The target is the cysteine metabolism repressor from Bacillota, a bacterial transcription regulator; the sequence shown may be one domain of it.

Target sequence: MRISTKGRYALMVLIDLAEQGQEKPVSLRSVAERQGISEKYLEGIVARLVAADLVDSIRGKYGGYRLSKAPEEYTIIEILLATEESMAIISTLDEGVSTDAVINERTVGFWAGLQNYIHDYLGSVTLQDVIDGTYAKLDTKYDNWDGSI

The starting design is an 85-residue helical minibinder.

Starting binder sequence: SEAMALAARIASAIRAIDVELVRKKVKEFINNPKFDGYLGKAEFIVLAAKEEKAKELTDKEHGELSKLYLSLFRARKEYEARMRQ

In silico complex, binder last:
């Protein structure tokens, strides 16, 4: 698993849309200008976000894009799943590796546990938490550990 | 086990890019409480199969399979929350 430019820019797009407000559509060109990202590159990312129902596409001369829901209703896991090619900890893109071979490995339970742990963290953090920098607070059950926040 | 056999069938449906069959079998998995202990392994298997086909999926198919994966994820989180009580 690797968080690519697609995942990073998806978060930047969604944060930009959140900060411009949810009532008026935002042009993709304006997001590209504010974030310093190629508009053409963002088109592919936003197409994935629209296909996953995370962003509304509004047609017309004054159309654009807006969040489909409040920032606190997005989890990071759903954003990355929509925009990354893979969120799997073990790559099956290597030649000769199949799902059946992975299922039958003696170590599959170990890798599945690691993947669940990572996905649990990403599912515990909202877009609003990233905006506010409060993602450490969502670890509070883990934070009852030794006196950190 | 019956749960792992169903997980393998979900993986096969993903490899066939048959989103409706995937949806049906994921729902079957989630709706059977006896499979709850296998949800984490099912997530792992489903995601591996999705990665295997990633370059062949349309944006819509990718989005739909991602939502079906999330339904397994959410079912596991709900199960774990019940078990902590």
């Amino acid at each position: 698993m690797r968080i690519s430019t697609k995942g990073r820019y998806a978060l930047m797009v969604l944060i930009d849309l959140a900060e411009q407000g949810q009532e008026k559509p935002v042009s993709l060109r304006s997001v590209a200008e504010r974030q310093g990202i190629s508009e053409k590159y963002l088109e592919g990312i936003v197409a994935r976000l629209v296909a996953a129902d995370l962003v509304d596409s509004i047609r017309g001369k004054y159309g654009g894009y807006r969040l489909s829901k409040a920032p606190e209703e997005y989890t990071i896991i759903e954003i990355l799943l929509a925009t990354e090619e893979s969120m799997a900890i073990i790559s099956t893109l290597d030649e000769g590796v199949s799902t059946d071979a992975v299922i039958n490995e003696r170590t599959v339970g170990f890798w599945a546990g690691l993947q669940n742990y990572i996905h649990d963290y990403l599912g515990s953090v909202t877009l609003q938490d990233v905006i506010d920098g409060t993602y450490a607070k969502l670890d509070t059950k883990y934070d009852n550990w030794d006196g950190s926040i | 086990s019956e749960a792992m056999a169903l997980a393998a069938r979900i993986a096969s449906a993903i490899r066939a890019i048959d989103v409706e069959l995937v949806r049906k079998k994921v729902k079957e998995f989630i709706n059977n409480p006896k499979f709850d202990g296998y949800l984490g392994k099912a997530e792992f298997i489903v995601l591996a199969a999705k990665e295997e086909k990633a370059k062949e999926l349309t944006d819509k198919e990718h989005g739909e399979l991602s939502k079906l994966y999330l339904s397994l994820f959410r079912a596991r989180k709900e199960y774990e929350a019940r078990m902590r009580q």

Every structure here, and every verdict on whether a mutation raises, lowers or preserves binding, is computed, not measured.

The binder sits mainly on its helices 3 and 4. On helix 3, binder F44 fills a greasy pocket lined by target I90, V102, V108, W111 and A112, with L47 beside it on M87 and A88. E51 and E52 add hydrogen bonds nearby. Helix 4 brings charge: binder D59 pairs with target R48, K67 with D53, R74 with E78, and R76 and K77 with D120. Among them, Y69, L70 and F73 supply larger nonpolar surfaces. From helix 1, R15 reaches target D100.

**A8R + G63A**Binder A8, on helix 1, has no steady contact with the target. G63, on helix 4, only grazes target A51.

Affinity annotation (A8R + G63A): a predicted improvement over the starting design. This mutant becomes the current lead.

A63 now rests against target A51 and A52, while R8 makes only slight contact with I103 and N104. A plausible reason is that alanine's small methyl group adds nonpolar contact beside two target alanines, though the pair was tested together and neither mutation can claim the gain.

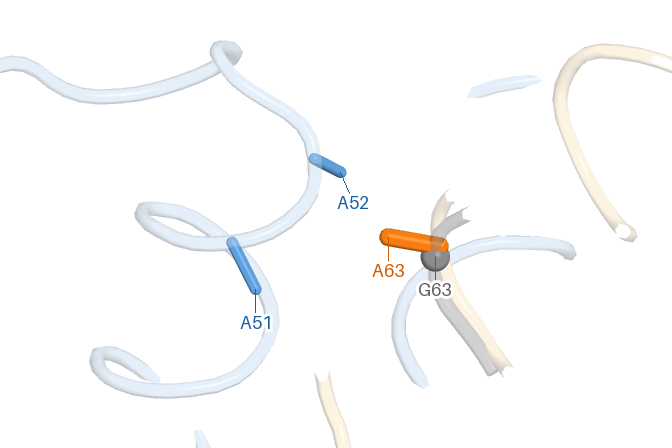
G63A in close-up, with the old side chain in gray, the new one in orange and target residues A51 and A52 in blue. Throughout, dashed lines are the polar contacts of just the one model drawn; the text counts only contacts that most of the models share.

**Y69F + R76L**

Both positions are on helix 4. Binder Y69 lies against target L81 and H119 and hydrogen-bonds to H119. R76 lies against N116 and forms a salt bridge with D120.

Look at Y69F + R76L together. The predicted call: binding falls sharply. The current lead stays.

The model does not place this mutant reliably, so there are no new contacts to read. The likely cost is polar: phenylalanine lacks tyrosine's hydroxyl, and leucine lacks arginine's charge. Which loss matters more is unresolved.

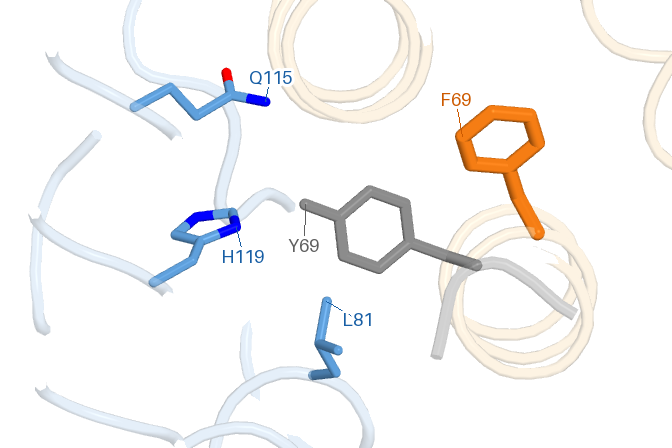
Y69F laid onto the earlier design's pose, near target residues L81, Q115 and H119.

**F44Y + L47F**

Here the mutations enter the greasy center of helix 3. Binder F44 sits among target I90, V102, V108, W111, A112 and Q115; L47 covers M87 and A88.

The outcome of F44Y + L47F is a large predicted loss of binding to the target, and the current lead is kept.

Y44 keeps most of its neighbors but no longer packs against I90. F47 actually gains contacts, reaching L81, Q115 and H119. Contact alone therefore doesn't explain the loss; perhaps the added bulk fits poorly in a site that is already well filled.

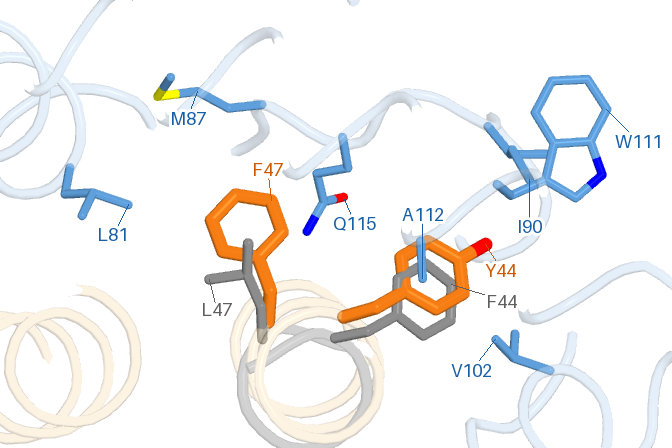
F44Y and L47F in close-up, with target residues L81, M87, I90, V102, W111, A112 and Q115.

**E52R + L70R**

Binder E52, on helix 3, hydrogen-bonds to target T99, and its backbone bonds to T92. L70, on helix 4, packs against I77, E78 and L81.

The E52R + L70R mutations severely compromise predicted affinity for the target. The current lead is unchanged.

Again the pose is too uncertain to give new contacts. One inference is that arginine at 70 puts a charge where leucine had nonpolar company in I77 and L81. E52R changes at the same time, so the blame can't be assigned.

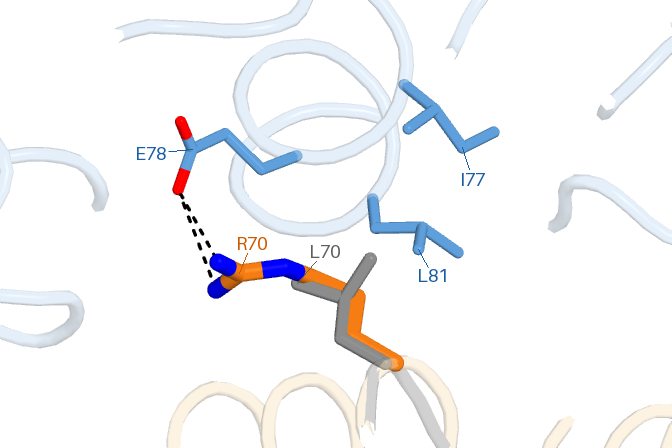
L70R in close-up, with target residues I77, E78 and L81.

**D59E + S66A**

On helix 4, binder D59 forms a salt bridge with target R48. S66 packs against L81 and hydrogen-bonds to its backbone.

Engineered into the current lead, the D59E + S66A pair is predicted to preserve binding. With no gain, it is not carried forward.

E59 makes only light contact with G44, A47, R48 and A51, while A66 still packs against L81 without the side-chain hydrogen bond. Glutamate keeps aspartate's negative charge near R48, which may help explain the tolerance.

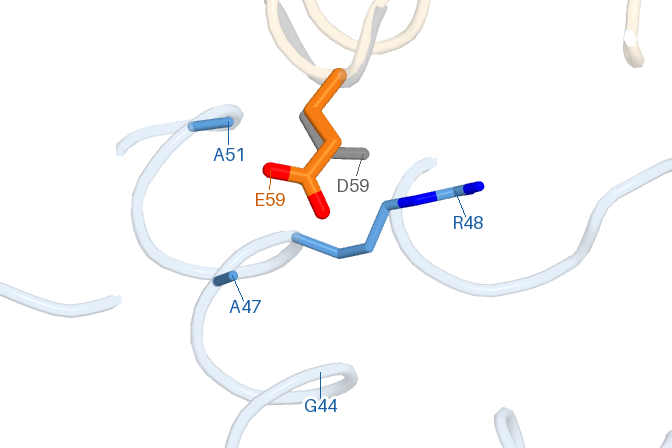
D59E in close-up, with target residues G44, A47, R48 and A51.

**E52Y + K67R**

Binder E52 again offers its hydrogen bond to target T99 and a backbone bond to T92. K67, on helix 4, packs against A52 and pairs with D53.

Seemingly, the predicted affinity of the E52Y + K67R mutant is about the same as the current lead's, so the lead stays.

Y52 makes only light contact with T92, L93 and V97. R67 keeps the salt bridge with D53 and adds hydrogen bonds to the backbone of A51 and A52. Swapping one positive side chain for another plausibly explains why position 67 copes.

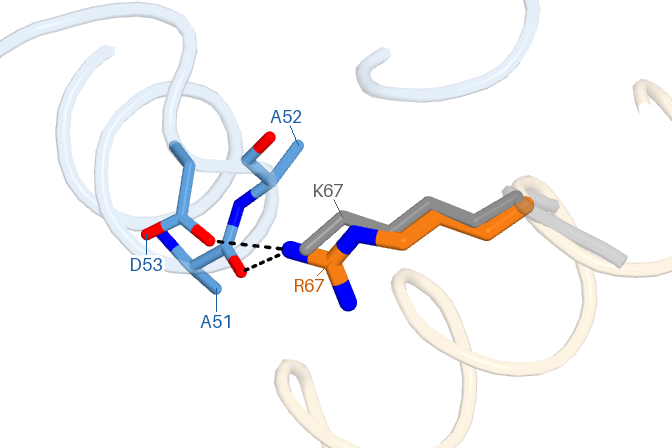
K67R in close-up, with target residues A51, A52 and D53.

**G40L + E51S**

Both positions are on helix 3. Binder G40 just reaches target N116. In the current lead, E51 packs against S86, S91, T92 and L93, and its side chain hydrogen-bonds to the backbone of T92.

Affinity annotation (G40L + E51S): no predicted departure from the current lead, which is retained.

L40 packs more fully against N116. S51 is smaller and loses E51's packing, but hydrogen-bonds to S86 and T92. Serine's ability to stay in polar contact may offset its lost size.

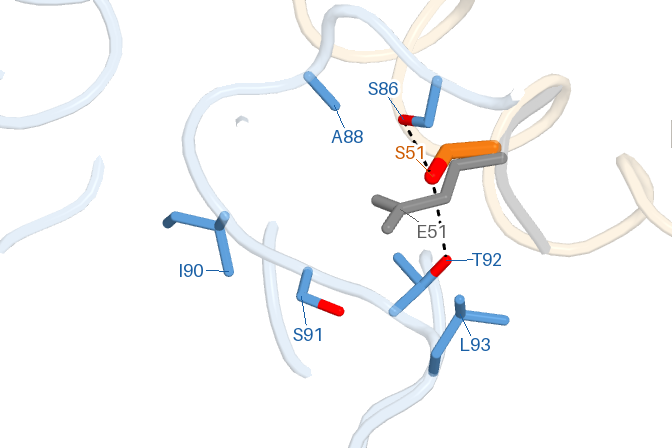
E51S in close-up, with target residues S86, A88, I90, S91, T92 and L93.

**D36Q + V46F**

Neither binder D36 nor V46, both on helix 3, has steady contact with the target.

Look at D36Q + V46F. The predicted call: binding improves. This mutant becomes the current lead, carrying A8R, G63A, D36Q and V46F.

Q36 and F46 still don't touch the target. Instead, neighbors shift: the backbones of G40 and A49 now hydrogen-bond to N116 and T99, and E51 packs against A88. An indirect effect through the binder is possible, but the contacts don't establish one.

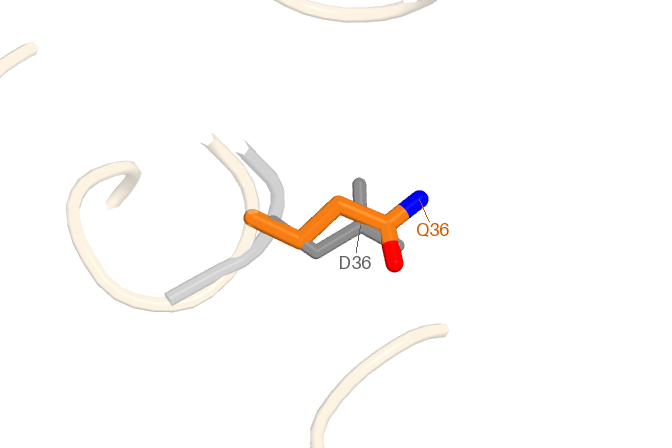
D36Q in close-up, where no target residue is close enough to be drawn.

**A48M + F73H**

The backbone of binder A48, on helix 3, hydrogen-bonds to target T99. F73, on helix 4, packs against H119, D120 and G123.

The outcome of A48M + F73H is no real predicted change in binding to the target. The current lead remains.

M48 spreads over I90, T92, T99 and V102, and its backbone bonds to T92 instead. H73 keeps H119 and D120 but loses G123. The histidine ring is still aromatic, which may preserve part of the old packing.

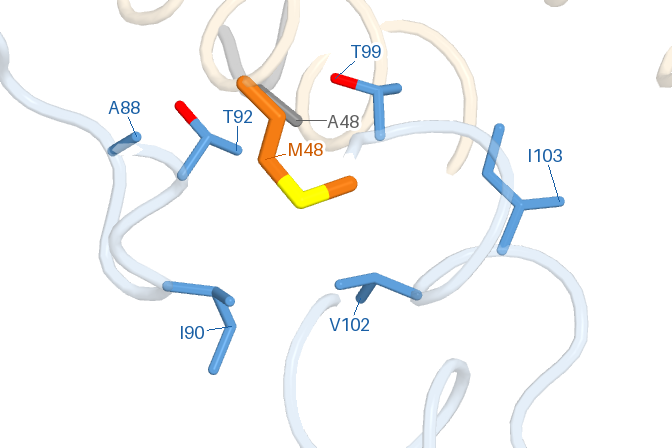
A48M in close-up, with target residues A88, I90, T92, T99, V102 and I103.

**L47F + D59N**

L47F returns, now with a different partner. Binder L47 packs against target M87 and A88, and D59 forms its salt bridge with R48.

The L47F + D59N mutations are predicted to compromise affinity heavily. The current lead holds.

F47 adds L81 to its contacts, and N59 still hydrogen-bonds to R48. But asparagine is neutral, so the salt bridge is gone, a likely contributor given that the charge-keeping D59E was tolerated in its own pair. L47F may also contribute.

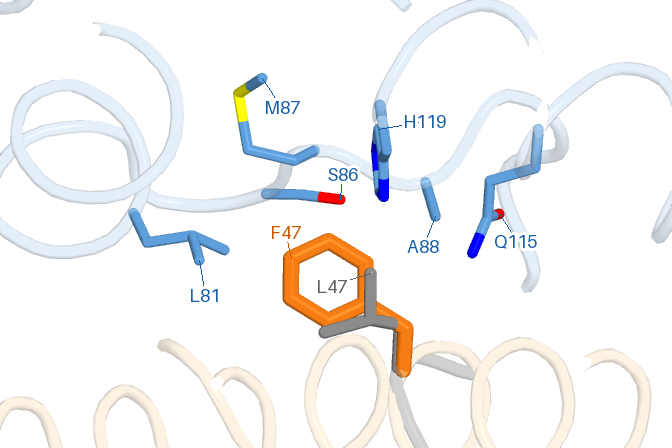
L47F in close-up, with target residues L81, S86, M87, A88, Q115 and H119.

**E43V + E52M**

Both glutamates are on helix 3. Binder E43 only brushes target Q115 and N116; E52 hydrogen-bonds to T99.

Engineered into the current lead, E43V + E52M is predicted to loosen binding. The lead stays.

V43 brushes the same two residues, and M52 lightly touches T92, L93 and T99. Losing the E52 hydrogen bond is not a sufficient explanation, since E52Y also lost it without a predicted penalty. The R15 salt bridge with D100 disappears too, and that lost charge pairing may matter.

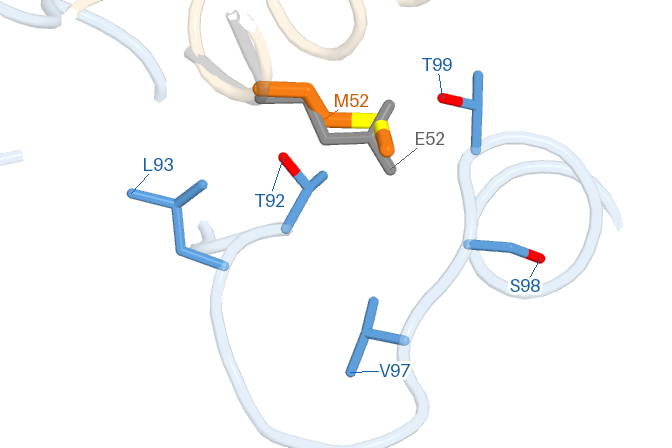
E52M in close-up, with target residues T92, L93, V97, S98 and T99.

**R15V + I45G**

Binder R15, on helix 1, forms a salt bridge with target D100. I45, on helix 3, packs against I103.

Seemingly, the R15V + I45G mutant's predicted affinity is lower than that of the current lead, which is kept.

V15 has no steady target contact, and G45 only skims T99 and I103. The simplest inference is that both contacts are stripped away: valine has no charge for D100, and glycine has no side chain to cover I103. Their separate shares are unknown.

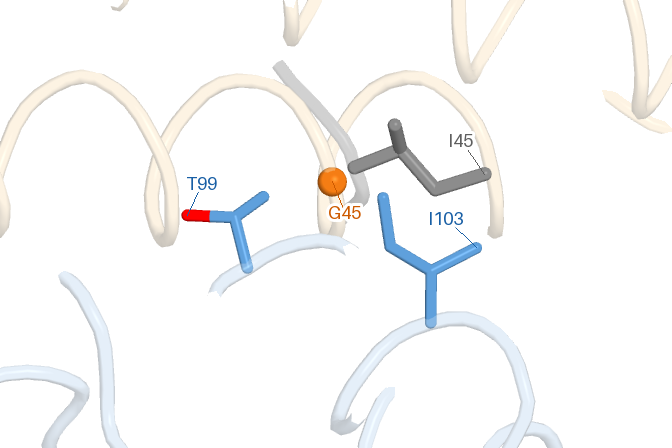
I45G in close-up, with target residues T99 and I103.

**A48S + E51I**

The backbone of binder A48 bonds to target T99. E51 hydrogen-bonds to S86 and to the backbone of T92, and packs against S86, A88 and S91.

Affinity annotation (A48S + E51I): a steep predicted decline from the current lead, which stays in place.

No dependable pose emerges, so new contacts can't be described. Isoleucine's side chain cannot hydrogen-bond, which probably hurts beside S86 and T92; the earlier E51S kept that ability. A48S may still play a part.

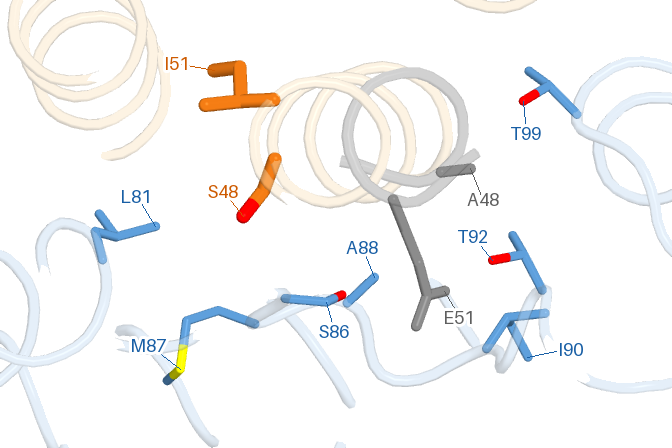
E51I and A48S laid onto the earlier design's pose, near target residues L81, S86, M87, A88, I90, T92 and T99.

**R15H + S66Y**

Binder R15 holds its salt bridge with target D100. S66 packs against L81 and hydrogen-bonds to its backbone.

Look at R15H + S66Y. The predicted call: binding drops by a large margin. The current lead is unchanged.

H15 hydrogen-bonds to T99 rather than pairing with D100. Y66 packs against A52, E78, L81 and A82 and bonds to the backbone of E78, yet D59 and H62 lose packing nearby. Tyrosine's size may disturb its neighbors, whereas the small S66A was tolerated in its pair.

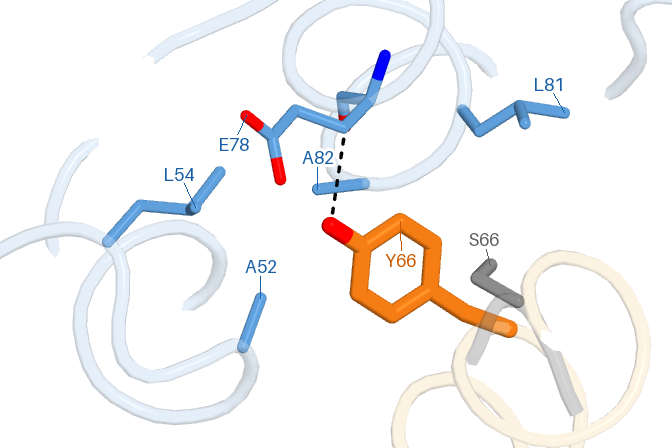
S66Y in close-up, with target residues A52, L54, E78, L81 and A82.

**K77E + E80V**

Near the end of helix 4, binder K77 forms a salt bridge with target D120. E80 places a like charge close to the same residue.

The outcome of K77E + E80V is a predicted loss of binding to the target. The current lead stays.

E77 just grazes G123, and V80 has no steady contact. Reversing the charge at 77 replaces attraction to D120 with likely repulsion. Removing E80's negative charge might have been expected to help, but any such benefit doesn't rescue the pair.

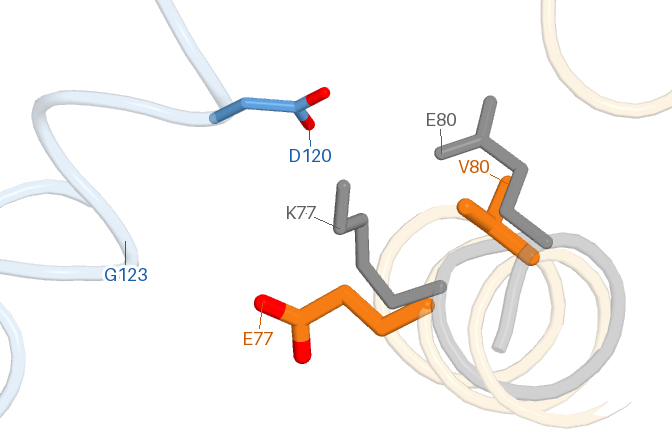
K77E and E80V in close-up, with target residues D120 and G123.

**E51L + A63V**

Binder E51 makes its hydrogen bonds to target S86 and the T92 backbone. A63, gained earlier, packs against A51 and A52.

The E51L + A63V mutations are predicted to cut affinity for the target severely. The current lead is not replaced.

The pose is again unreliable. Leucine, like isoleucine, cannot replace glutamate's side-chain hydrogen bonds, a likely part of the problem. Valine's extra bulk at 63 may add to it, but this pair can't separate the two.

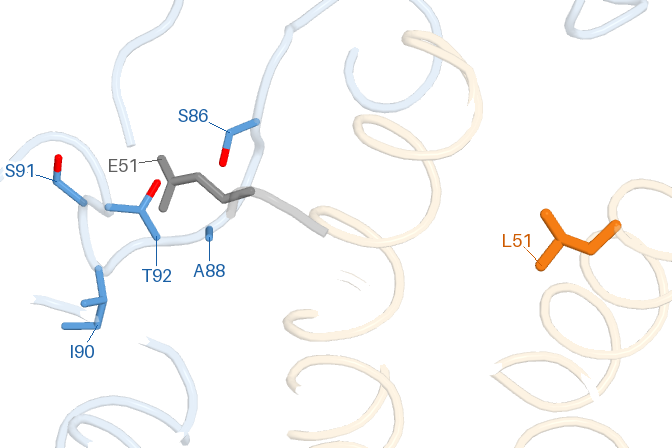
E51L laid onto the earlier design's pose, near target residues S86, A88, I90, S91 and T92.

**What this target wants from a binder**

The overall best design is the mutant carrying A8R, G63A, D36Q and V46F, with predicted binding far better than the start's.

Final binder sequence: SEAMALARRIASAIRAIDVELVRKKVKEFINNPKFQGYLGKAEFIFLAAKEEKAKELTDKEHAELSKLYLSLFRARKEYEARMRQ

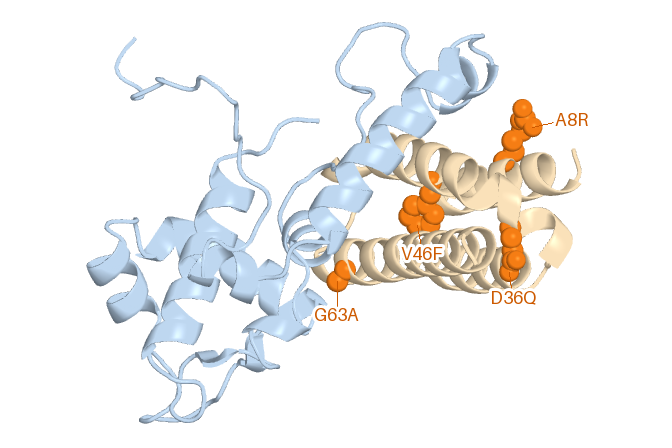
The whole final complex, with the target in pale blue, the binder in pale orange and the side chains that differ from the start as orange spheres.

The predictions favor a nonpolar center with polar and charged contacts around it. Keep F44 and L47 in the greasy pocket: L47F accompanies a large loss in both its pairs, even while gaining contacts. L70 also appears best left nonpolar.

At 51, favor a side chain that can hydrogen-bond near target S86 and T92. Serine is tolerated, while both pairs bringing in a greasy residue fare far worse. Position 52 is less clear, because tyrosine is tolerated but the pairs with arginine and methionine are not.

Match the target's charges: negative at 59 for R48, positive at 67 for D53, and positive at 15, 76 and 77 for D100 and D120. Keep Y69's hydroxyl near H119, although its test was shared with R76L. Small residues suit 63 and 66, and 48 has room for methionine.

Finally, don't ignore positions away from the interface. D36Q + V46F improves the prediction without touching the target, for reasons the contacts leave open. Since all mutations were tested in pairs, these preferences are guides to the next design, not proven rules.